The binder, a 113-residue nanobody, covered a mostly helical surface of the iron-sulfur cluster repair protein YtfE (RIC family) from Nocardiopsis. The helices offered a mix of hydrophobic and charged side chains, and neighbouring loops, including the end of the chain, completed the site.

Target sequence: MTGRLAGHPATPFSESEHMNDESTAPVPRGQRVEALGDQLVKVHDMLRAELASLRRDLAAGRGASGDGVPFEQQLRKKCLSFCGFLHGHHTAEDERLLPGLAESHPGLAPVLERLTREHSVISRSLDRIQELVESGDPVRVRDDVERFAAEVEAHLDYEERQIVEALNSYGPVVI

Starting nanobody sequence: EVQLVESGGGVVQPGGSLRLSCVASRITVSNSVMAWYRQTPGNQRDWLATIMYLGFTSYADSVKGRFTVSRDNAKNTVYLQMNSLRPEDTALYYCRDIFGRYWGQGTLVTVSS

Every structure and binding effect described here was computed, and none was measured. Residues are numbered sequentially along each chain, without an antibody numbering scheme. Each trial mutated the best design so far, called the template.

## Trial 1: Y53M

For binding to the target, Y53M was predicted to be harmful. In the template, this CDR2 tyrosine lay against target H89, A92 and L97. The methionine variant could not be placed reliably on the target, so its contacts were unknown. A flexible chain may have been a poor substitute for a broad, rigid ring on this helical patch.

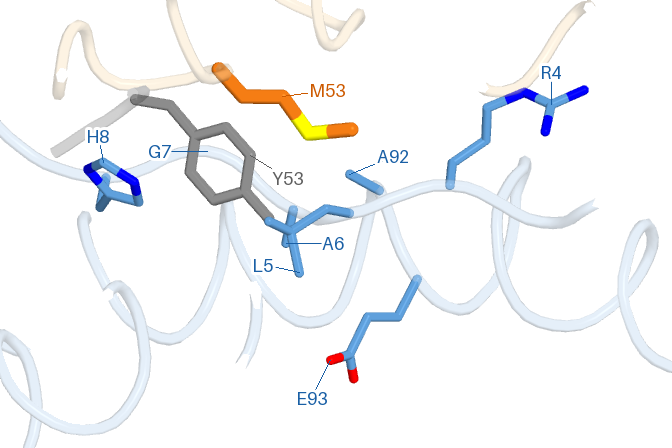
Y53M, with the old side chain in gray, the new one in orange and target residues, including R4, H8, A92 and E93, in blue. Here and below, any dashes link polar atoms that lie close in one sampled model; the text counts only contacts that most of the models share.

## Trial 2: Y53F and F56N

Versus the template, the variant with Y53F and F56N was predicted to bind worse. Y53F kept the ring that met target H89, A92 and L97 but removed its hydroxyl. F56N, also in CDR2, put a polar amide where phenylalanine had rested against target K42, V43 and M46. No dependable binding position emerged, and either the missing hydroxyl or the added polarity could have been responsible.

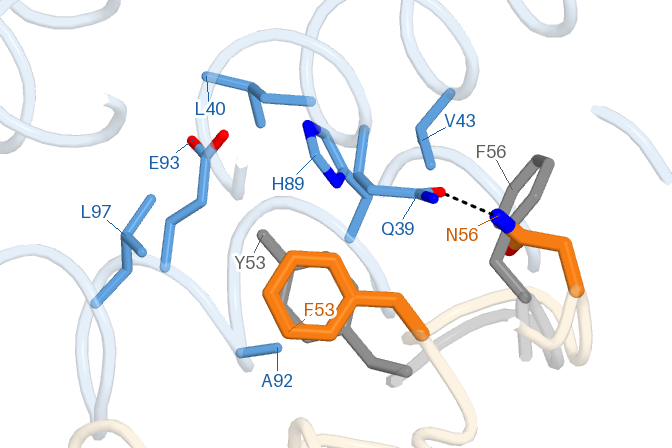
Y53F and F56N, shown with target Q39, V43, H89, A92 and L97.

## Trial 3: S32D

With S32D, interaction with the target was expected to be disfavoured. S32, in CDR1, only grazed target R96. An aspartate near an arginine might form a salt bridge, but the variant's placement was too uncertain to show one, and the contacts did not explain the loss.

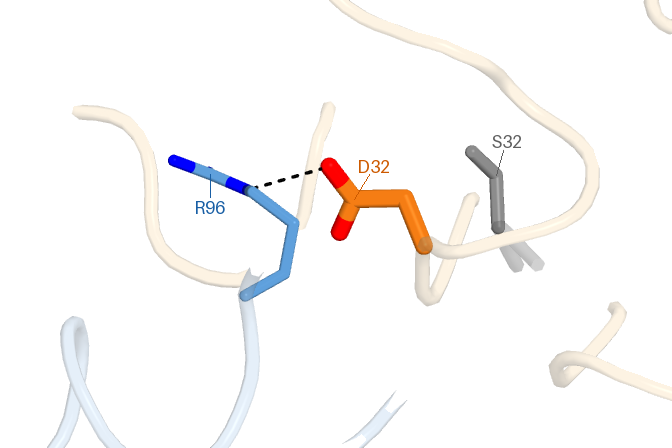
S32D, shown with target R96.

## Trial 4: I98F

Variant I98F gave a predicted affinity loss. The CDR3 isoleucine had made only marginal contact with target Y170, and the variant had no well-defined position on the target. Although phenylalanine can pair with a tyrosine ring, its larger, flatter shape may not have fitted here.

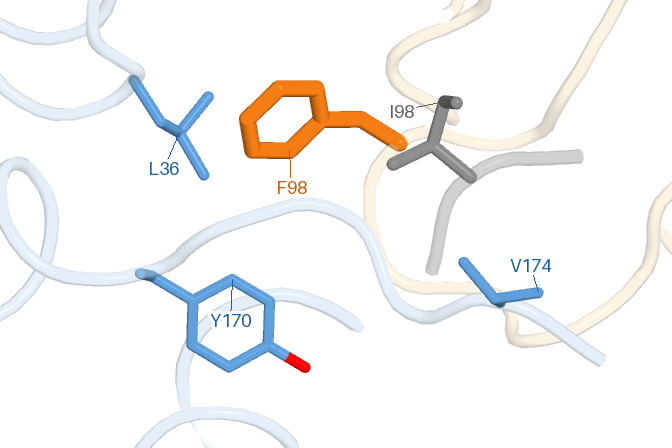
I98F, shown with target L36, Y170 and V174.

## Trial 5: D97Y and F99L

The variant with D97Y and F99L seemed, as modelled, to bind less strongly than the template. In CDR3, D97 had formed a salt bridge with target R96, while F99 sat against target L36, R96, L97 and Y170. The new contacts could not be established. Losing the charge or shrinking the hydrophobic side chain could each have mattered.

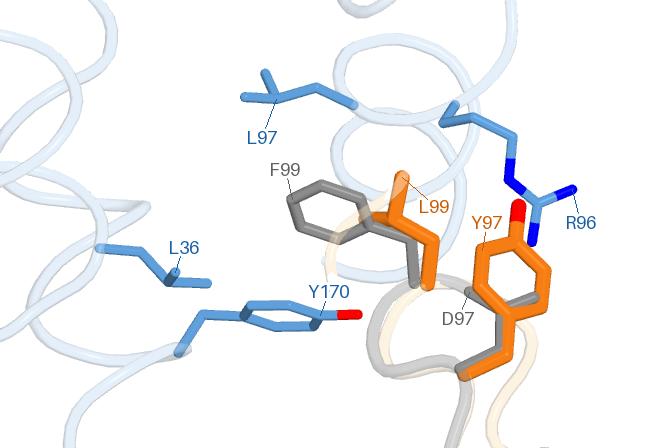
D97Y and F99L, overlaid on the template's pose, with target L36, R96, L97 and Y170.

## Trial 6: N31K and D97W

For target binding, N31K with D97W was computed to be harmful. N31, in CDR1, had touched target A92 and hydrogen-bonded to target E95. Lysine could in principle pair with that glutamate, but no reliable complex supported the idea. Tryptophan also removed the charge that had paired with target R96, so the lysine could not be judged separately.

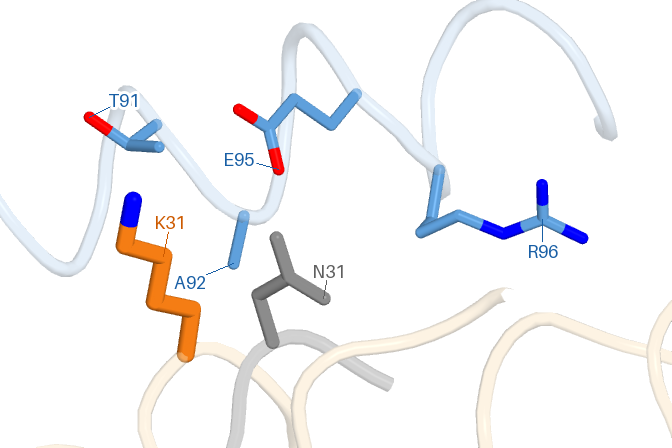
N31K, shown with target T91, A92, E95 and R96.

## Trial 7: R96S

Compared with the template, R96S was predicted to bind worse. The binder's own R96, in CDR3, had merely brushed target V174, which hardly explained the result, and the variant's position was unresolved. The arginine may have helped support the shape of its loop.

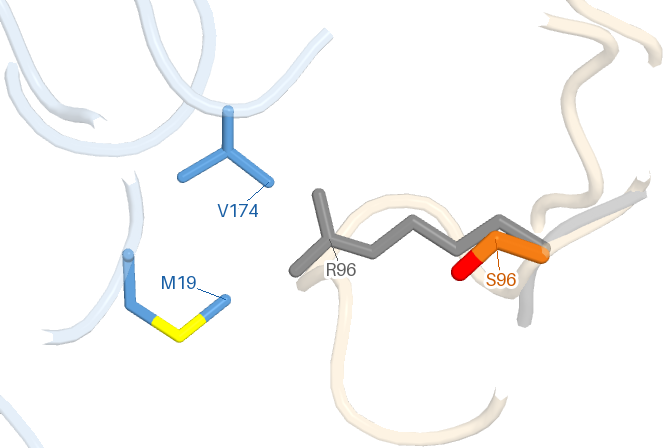
Binder mutation R96S, overlaid on the template's pose, with target M19 and V174.

## Trial 8: F99E and Y102E

With F99E and Y102E, both in CDR3, the modelled interaction was disfavoured. Binder Y102 had no persistent target contact, whereas F99 occupied the largely hydrophobic patch of target L36, R96, L97 and Y170. The variant could not be positioned with confidence. Burying a carboxylate there was plausibly costly despite the nearby arginine, though Y102E may have contributed.

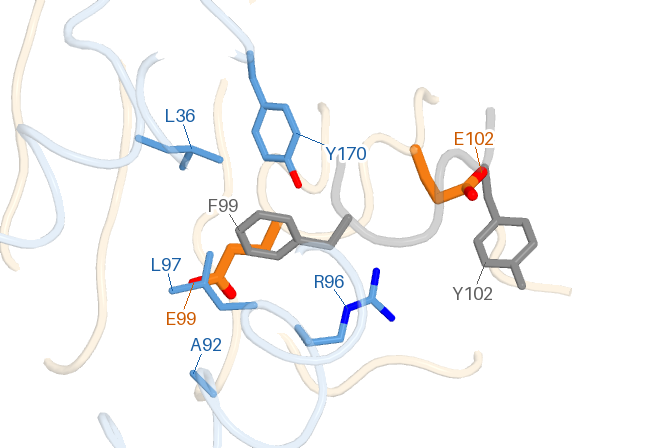
F99E and Y102E, shown with target L36, A92, R96, L97 and Y170.

## Trial 9: Y53I and L54F

Combining Y53I and L54F led to a loss in predicted affinity. These CDR2 neighbours had shared target H89, with Y53 also reaching target A92 and L97, and L54 reaching target F85. The mutations in effect moved the aromatic ring along by one position. That may have spoiled the fit, but there was no trustworthy complex to inspect.

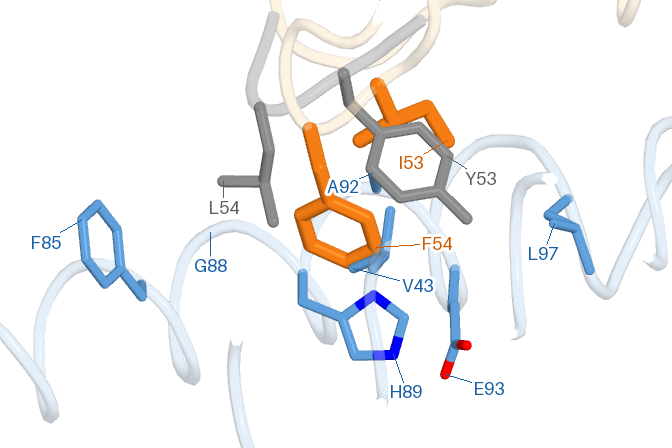
Y53I and L54F, overlaid on the template's pose, with target F85, H89, A92 and L97.

## Trial 10: Y53F and D97L

The variant with Y53F and D97L appeared in the prediction to bind less strongly than the template. It gave up the hydroxyl near target H89 and the salt bridge to target R96, and its own contacts remained uncertain. As in trial 2, Y53F had a companion mutation, so its individual effect was unknown.

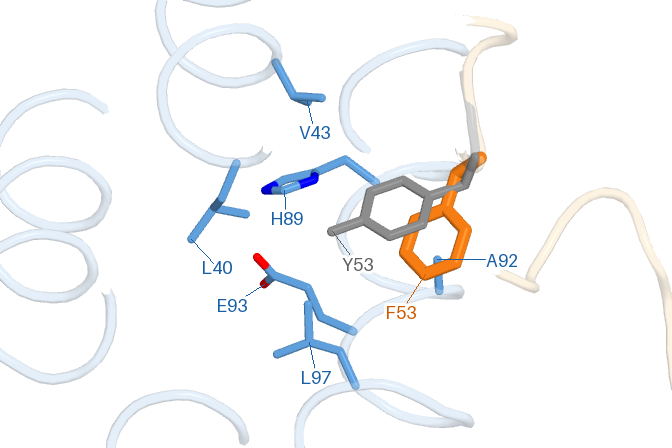
Y53F, overlaid on the template's pose, with target H89, A92, E93 and L97.

## Trial 11: N31I and Y59S

For binding to the target, N31I with Y59S was predicted to be beneficial, and both entered the template. I31 lost the asparagine's hydrogen bond to target E95 but lay against target A92, E95 and R96, probably using the nonpolar stems of the charged residues. Position 59, in CDR2, had no lasting contact before or after.

The nanobody also shifted: its M52 gained contact with target L40 and its I98 settled against target Y170, while framework W47 lost contact with target V33. N31I was the likelier contributor, but it was not tested alone.

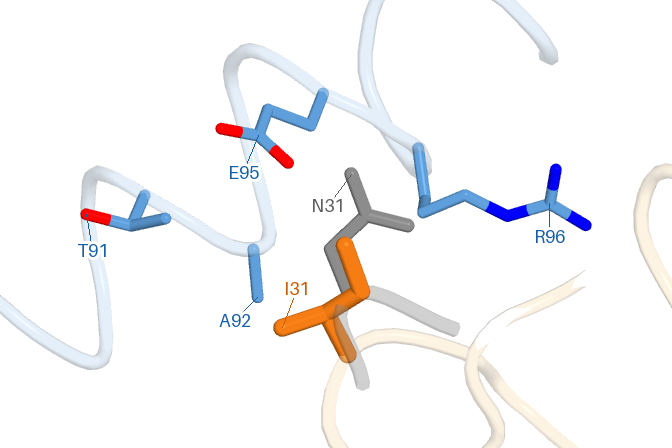
N31I, shown with target T91, A92, E95 and R96.

## Trial 12: T57Q and D97Q

Versus the new template, the variant with T57Q and D97Q was predicted to bind far worse. T57, in CDR2, had only skimmed target F13, while D97 held the salt bridge to target R96. No credible placement was found for the variant. Glutamine is polar but neutral, so the result suggested that the charge at 97 mattered, although T57Q could have shared the blame.

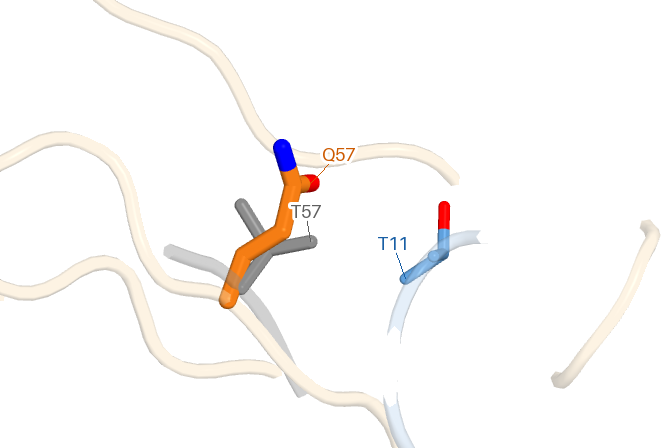
T57Q, overlaid on the template's pose, with target T11.

## Trial 13: M52F and S58N

With M52F and S58N, interaction with the target was predicted to be favoured, and both CDR2 mutations were carried forward. M52 had contacted target Q39 and L40. F52 kept these and added target L36 and V43, suggesting that the ring covered this hydrophobic helix face more fully. Position 58 stayed peripheral, exchanging faint contacts with target F13, S14 and Q39 for faint ones with E34 and Q39.

The nanobody shifted again, bringing its I31 against target T91 and its F99 against target R96, a contact also seen at the start. The contacts pointed to M52F without isolating it.

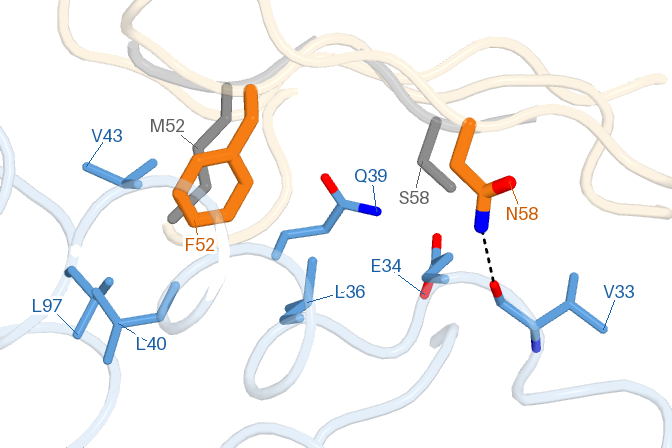
M52F and S58N, shown with target E34, L36, Q39, L40 and V43.

## Trial 14: F52V and F56G

Pairing F52V with F56G produced a large predicted affinity loss. The two rings had together covered target L36, Q39, L40, K42, V43 and M46, and the variant found no convincing position. Valine has a short reach, and glycine has no side chain and loosens the backbone, so lost packing and a more mobile CDR2 were both plausible causes.

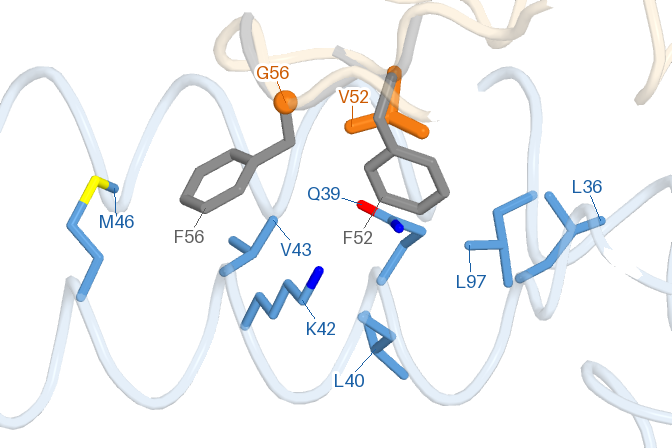
F52V and F56G, overlaid on the template's pose, with target L36, Q39, L40, K42, V43 and M46.

## Trial 15: F56P

The F56P variant seemed, by computation, to bind more strongly than the template, and the mutation was kept. Proline retained the contacts with target K42, V43 and M46, and binder F52 gained one with target L97. An aromatic side chain was therefore unnecessary at 56. Proline may have supplied enough nonpolar surface while restraining CDR2 in a useful shape.

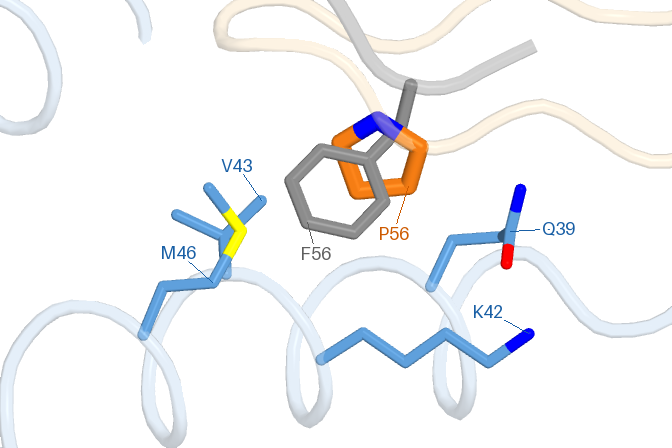
F56P, shown with target Q39, K42, V43 and M46.

## Final design

The best design carried N31I, M52F, F56P, S58N and Y59S. It was predicted to bind far better than the starting nanobody, and its interface was modelled with confidence.

Final sequence: EVQLVESGGGVVQPGGSLRLSCVASRITVSISVMAWYRQTPGNQRDWLATIFYLGPTNSADSVKGRFTVSRDNAKNTVYLQMNSLRPEDTALYYCRDIFGRYWGQGTLVTVSS

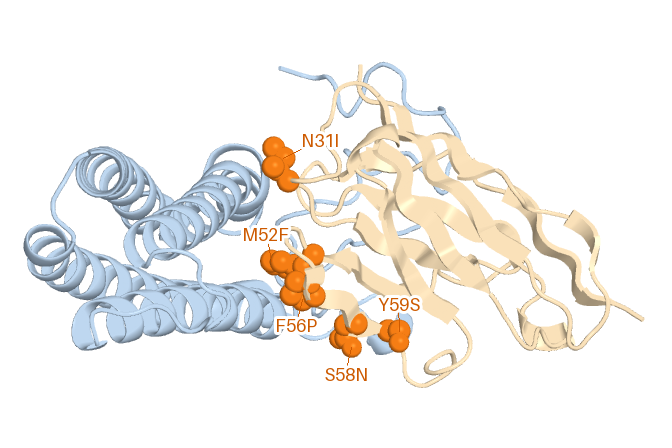
The whole final complex, with the target in pale blue, the binder in pale orange and the side chains that differ from the start as orange spheres.

## What the target wanted

The predictions favoured nonpolar coverage of the target's helices: phenylalanine at binder position 52 against target L36, L40, V43 and L97, proline at 56 against target K42, V43 and M46, and isoleucine at 31 along target T91, A92, E95 and R96. Of these, only the proline was tested alone.

They also favoured keeping binder Y53, which hydrogen-bonded to target H89 in the final model, L54 beside target F85, an acidic residue at 97 for target R96, and aromatic F99 against target L97, L167 and Y170. The evidence for positions 54, 97 and 99 came from paired mutations. Binder Y37 and W47 on the loop around target R32, and binder R101 paired with target E103, added contacts that were never varied.

The predictions argued against methionine at 53, small residues at 52 and 56 together, and variants that neutralised 97 or charged 99. They also disfavoured S32D, R96S and I98F, so a light contact did not make a binder position safe to change.